Designing a minibinder against a Francisella hispaniensis DUF6194 protein

The surface covered by the binder took in a helix near the target's N-terminus, the neighbouring strands and several loops, mixing nonpolar side chains with charged groups and exposed backbone. The target was a DUF6194 domain-containing protein from Francisella hispaniensis, and the binder was a 68-residue miniprotein. Every structure and outcome here was computed, and no binding was measured.

Target sequence: MNVQEIVMDLLGRYDDLVIHNTYGEIAIMLNPNNQLAKGKYFSTIKGYDGPNDKSSNLNRDTKTFRLNLKISKQRFLEIFNQSKLPERPSKGGVVCLEGSAFDFSQEDKILPHPVYGWMSWVSIVNPTQETFDYLLSQGFFDDAYSHAKSLLN

Starting binder: MELILTSEQFEKLLKELKRLHKKFGEVEVKIQKHTLGKNTYYFIIARFRKENGSAKTLVLLPIEEEED

A script chose the replacements, all of them in the binder. Each mutant was built on and compared with the baseline, meaning the best design so far, which at first was the starting binder.

F43→K/A55→P scored far below the baseline. Binder F43, on the second strand, had rested against target Q4 and V7, while A55, on the third, had hydrogen-bonded through its backbone to target D16. The mutant could not be placed reliably, so its contacts were unknown. Lysine may have put a charge in nonpolar surroundings, and proline lacks a backbone NH, so either could have been responsible.

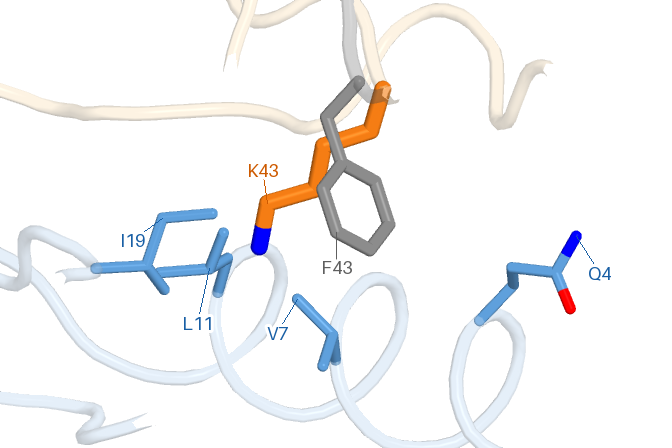
F43→K laid onto the earlier pose, with the old side chain gray, the new one orange and target Q4, V7, L11 and I19 blue. Dashes in these pictures mark polar contacts in a single prediction; a bond that most other predictions lack is treated as absent in the text.

A55→F scored level with the baseline. Phenylalanine preserved the backbone hydrogen bonds to target D16 and reached target N33, while binder N39 lost its hydrogen bond to target K63. There seemed to be room for a ring, but it brought no net gain and was not kept.

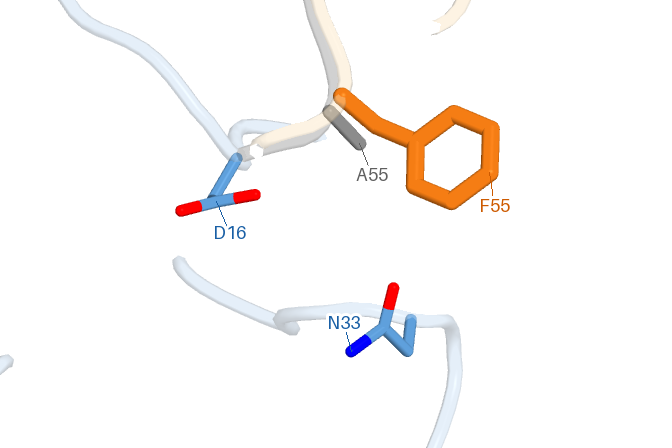
A55→F beside target D16 and N33.

With I45→F/S54→E, the design scored below the baseline. Binder I45, on the second strand, had only grazed target I19, whereas phenylalanine met both L11 and I19. On the third strand, S54 had hydrogen-bonded to target D15, and glutamate put a like charge beside that aspartate. The bonds from binder A55 to target D16 and from binder N39 to target K63 also disappeared. Repulsion was a plausible cause, though the ring could have contributed.

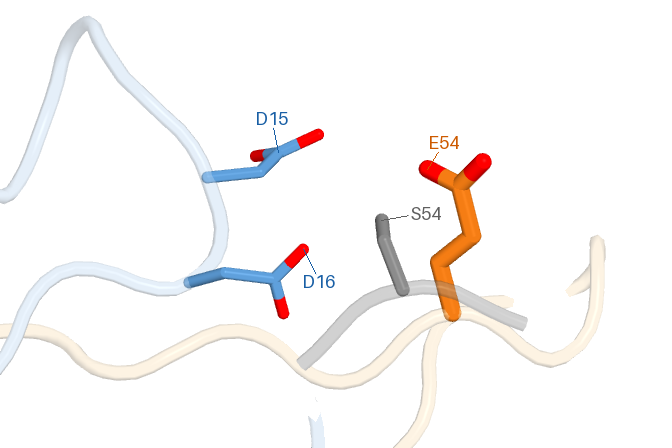
S54→E near target D15 and D16.

R47→F/K50→R, both on the second strand, scored about the same as the baseline. Phenylalanine gave up R47's hydrogen bond to the backbone of target L17, while arginine at binder position 50 maintained the salt bridge to target D15. Packing also lapsed between binder K38 and target T62, and between binder K56 and target D15. R47 therefore looked dispensable, at least in this pairing.

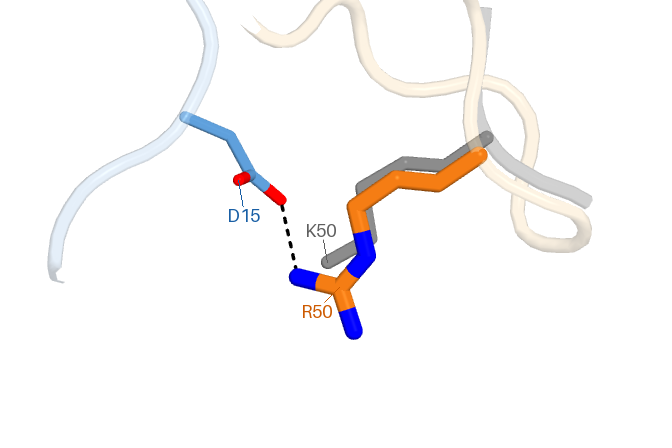
K50→R next to target D15.

The H34→Y/T57→I mutant scored below the baseline. Binder H34, on the first strand, had nestled among target I19, H20, N21 and I26, and tyrosine lost touch with H20. On the third strand, isoleucine met target V18 but gave up threonine's contact with target L11 and its hydrogen bond to the L17 backbone. The bulkier ring or the missing hydroxyl could have explained the drop.

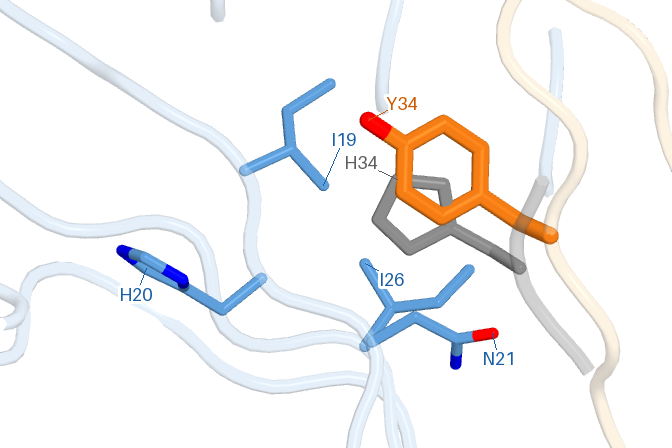
H34→Y among target I19, H20, N21 and I26.

L36→I scored on a par with the baseline. This first-strand leucine had touched target V3, E25, I26, I45, K46 and G47, of which isoleucine retained E25, I26 and G47. A similar aliphatic side chain apparently sufficed despite its smaller footprint, but leucine stayed in the design.

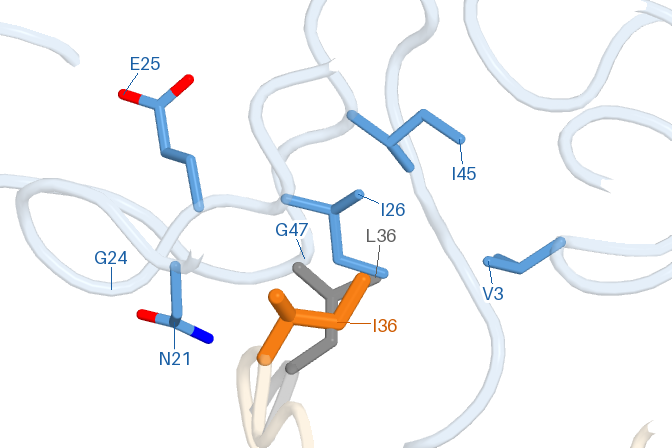
L36→I with target V3, E25, I26, I45 and G47 among the surrounding residues.

I45→L/E67→K scored far above the baseline. Leucine at binder position 45 settled against target I19, which isoleucine had only brushed, perhaps because its branch lies farther from the backbone. Position 67, in the binder's tail, made no lasting target contact with either charge. Better packing was the visible explanation, although a longer-range effect of the charge reversal could not be excluded. Both replacements were carried forward.

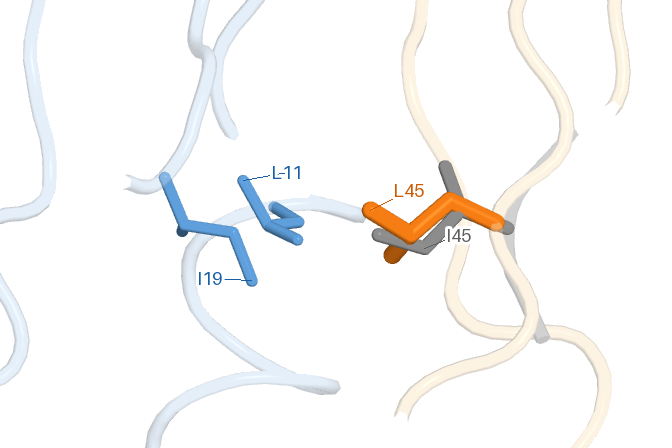
Binder I45→L beside target L11 and I19.

Against this new baseline, Q32→M/K33→F scored far below. On the first strand, methionine made fuller contact with target I19 than glutamine had, and phenylalanine, like lysine, just skimmed target N21. However, binder T35 lost its backbone hydrogen bond to N21, and binder L36 lost contact with target I45. The pair may have shifted the strand enough to outweigh the added packing.

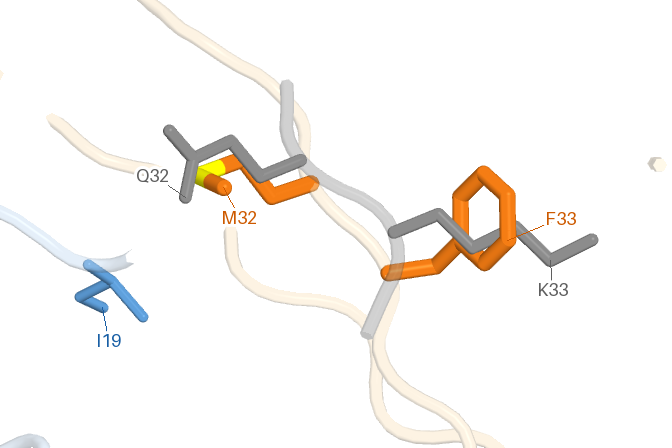
Q32→M/K33→F shown with target I19.

A55→M/L58→E scored much like the baseline. Methionine retained the backbone hydrogen bonds to target D16, as phenylalanine had, suggesting that binder position 55 worked mainly through its main chain. Farther along the third strand, glutamate dropped L58's marginal contact with target G12, and binder T57 picked up target L11. Neither replacement was kept.

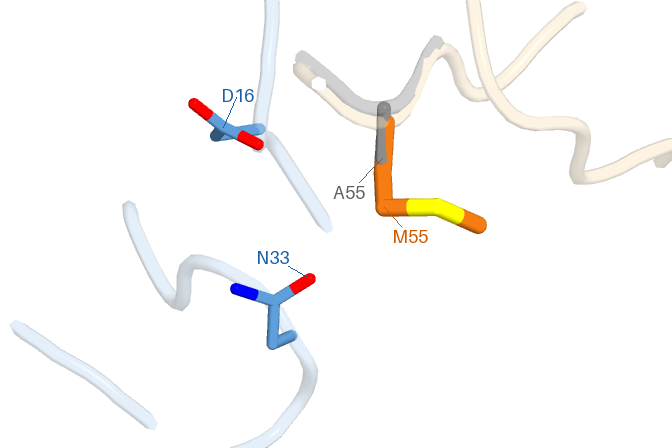
A55→M alongside target D16 and N33.

For K33→Y/R49→E, the score fell below the baseline. Tyrosine lost K33's faint contact with target N21, and glutamate lost the hydrogen bond from second-strand R49 to target N33. Binder R47 and K56 also let go of the target backbone at L17 and Y14, and binder F43 left target I19. An acid may have been unwelcome on the side facing target D15 and D16, but its effect was not isolated.

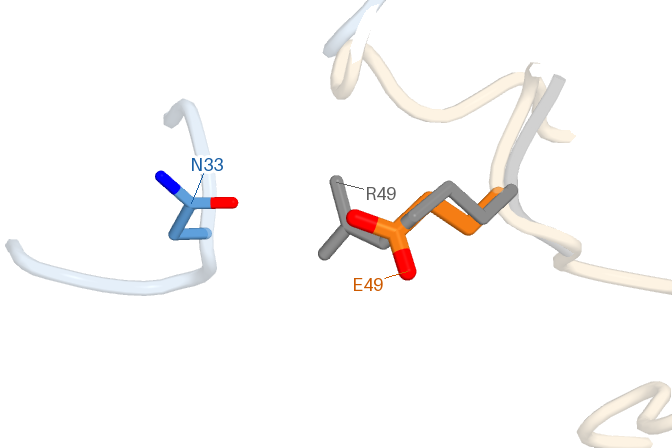
R49→E near target N33.

N39→Y/K56→Y scored far below the baseline. On the second strand, tyrosine traded N39's hydrogen bond to the backbone of target T62 for packing against T62 and K63. Third-strand K56 had bonded to the backbone of target G12 and Y14 and formed a salt bridge with D15, whereas tyrosine hardly reached D15 and D16. Binder R47 and T57 also lost their bonds to target L17, and binder L45 left target I19. Lysine suits the exposed carbonyls at a helix end, so its removal was the likelier cause, though unproven.

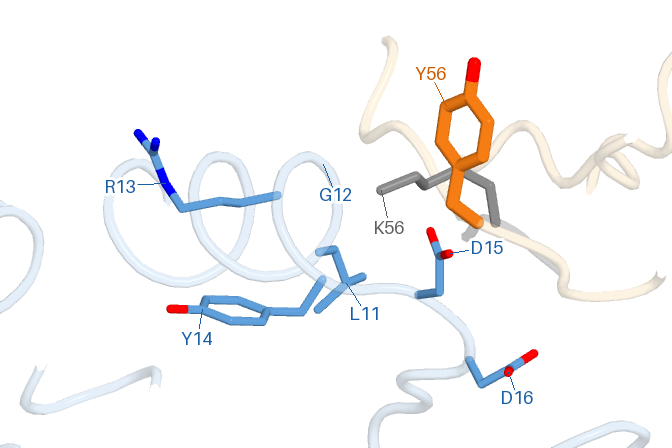
K56→Y against the target stretch from L11 to D16.

D68→N left the score essentially at the baseline. The binder's C-terminal residue had no persistent target contact as either acid or amide, and aspartate was retained.

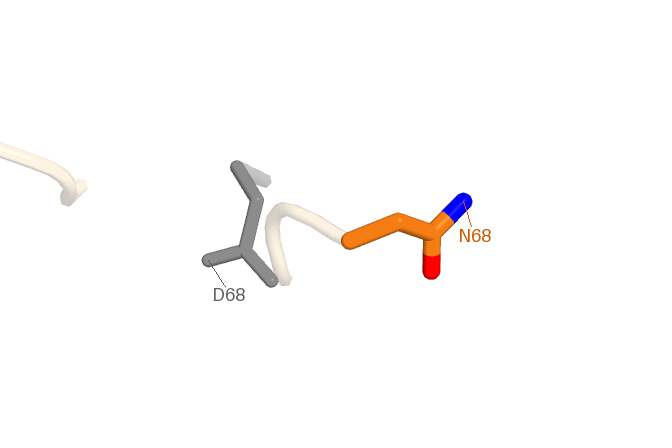
D68→N with the old binder laid onto the new pose and no target residue close enough to draw.

P62→A scored above the baseline and was carried forward. Proline on the third strand had touched target Q4 and M8. Alanine kept only Q4, while binder F43 gained contact with target I26. Proline restricts backbone geometry, so removing it may have let the sheet settle more comfortably, even with less contact at that position.

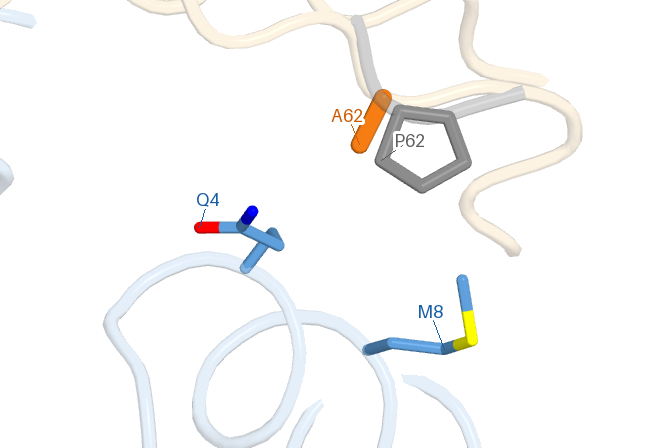
P62→A facing target Q4 and M8.

The F24→Y/D68→N pair scored even with the updated baseline. Neither position 24, in the binder's helix, nor its terminal residue engaged the target before or after, and the pair was dropped.

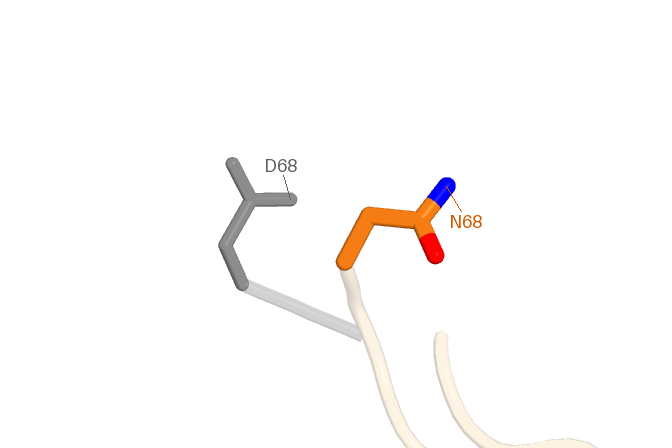
D68→N, with the old binder overlaid on the new pose and no target residue within drawing range.

F43→W scored below the baseline. Tryptophan touched the same target residues as phenylalanine, namely Q4, V7, I19 and I26, but its neighbours changed. Binder Y41 lost target V3, L36 lost target E25, and T35 lost its side-chain bond to target N21. New contacts from binder H34, K56 and T57 did not compensate. The larger ring probably nudged the surrounding interface out of place.

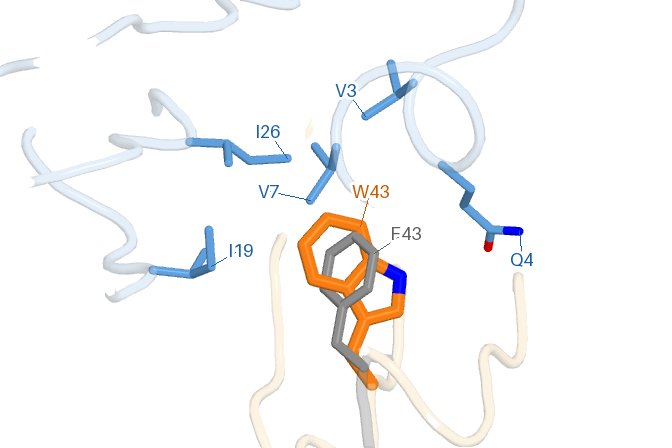
F43→W among target V3, Q4, V7, I19 and I26.

I4→K scored neither above nor below the baseline to any clear degree. This loop position near the binder's N-terminus formed no stable target contact with either side chain, so the added charge had no evident partner.

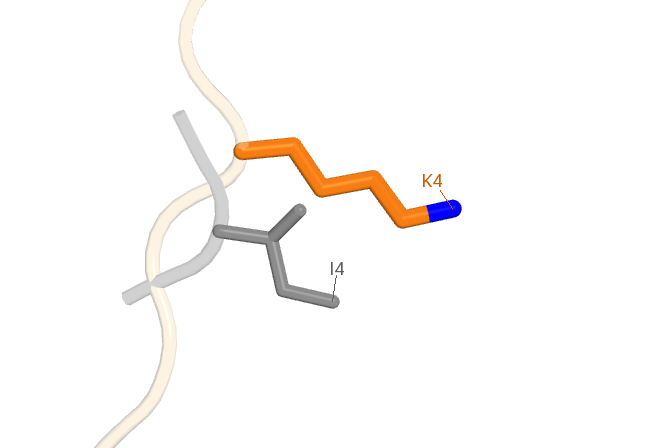
I4→K, with no target residue near enough to show.

F24→Y/T35→I roughly tied the baseline. Binder position 24 again stayed out of the interface. On the first strand, isoleucine lost threonine's side-chain hydrogen bond to target N21 but preserved the backbone one, suggesting that the hydroxyl was optional.

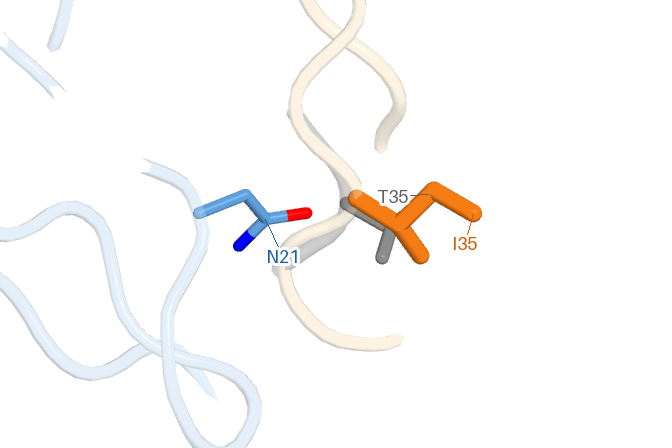
T35→I beside target N21.

L13→V/E64→V scored above the baseline, and both replacements were kept. Position 13, in the binder's helix, made no regular target contact in either form. On the third strand, E64 had by then been hydrogen-bonding to target Q4, and valine leaned against that residue instead, while binder F43 lost target I26. Valine's preference for strands may have helped, but so might an internal effect of the helix replacement.

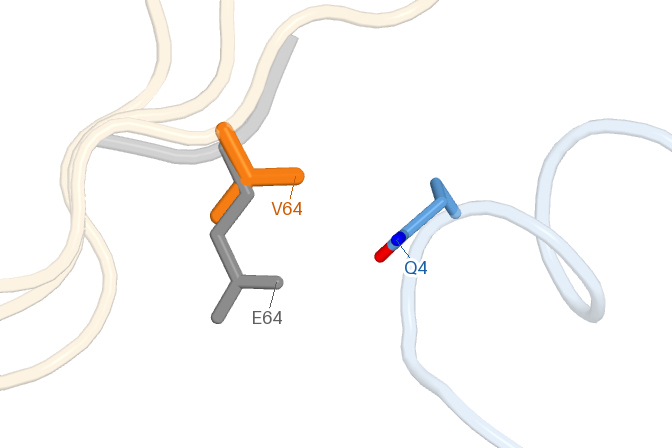
E64→V next to target Q4.

The best design overall carried L13→V/I45→L/P62→A/E64→V/E67→K. It scored far above the starting binder, and its interface was predicted with confidence.

Final binder: MELILTSEQFEKVLKELKRLHKKFGEVEVKIQKHTLGKNTYYFILARFRKENGSAKTLVLLAIVEEKD

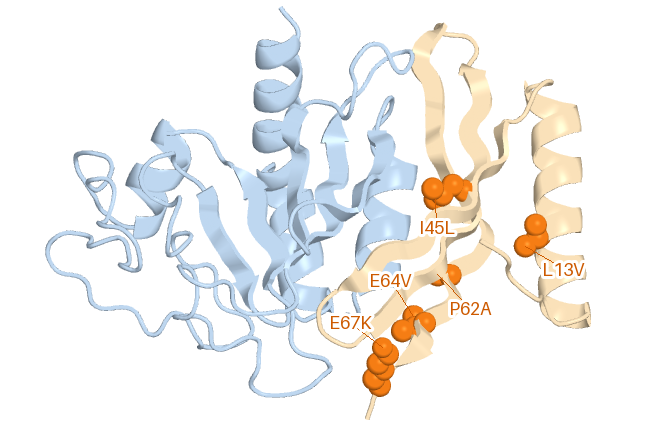
The whole final complex, with the target pale blue, the binder pale orange and the side chains that differ from the start as orange spheres.

The predictions favored a sheet presenting well-fitted side chains to the target's helix and strands. Binder H34, L36, Y41, F43, L45 and V59 covered the region around target V3, V7, M8, I19 and I26. Phenylalanine was preferred to tryptophan at binder position 43, and either leucine or isoleucine served at 36. Alanine beat proline at 62, while leucine at 45 and valine at 64 each came as half of a favorable pair.

Around that patch, the models favored backbone hydrogen bonds from binder positions 35 and 55 to target N21 and D16, with some freedom of side chain. Target D15 was well served by a basic residue at binder position 50, serine at 54 and lysine at 56, with binder R49 and T57 bonding to target N33 and L17, although the evidence for these came from paired replacements. The changes to avoid for predicted binding were tryptophan at binder position 43 and, less certainly, charge at 43, acids at 49 or 54, proline at 55, loss of lysine at 56, and bulky aromatics at 33 or 34.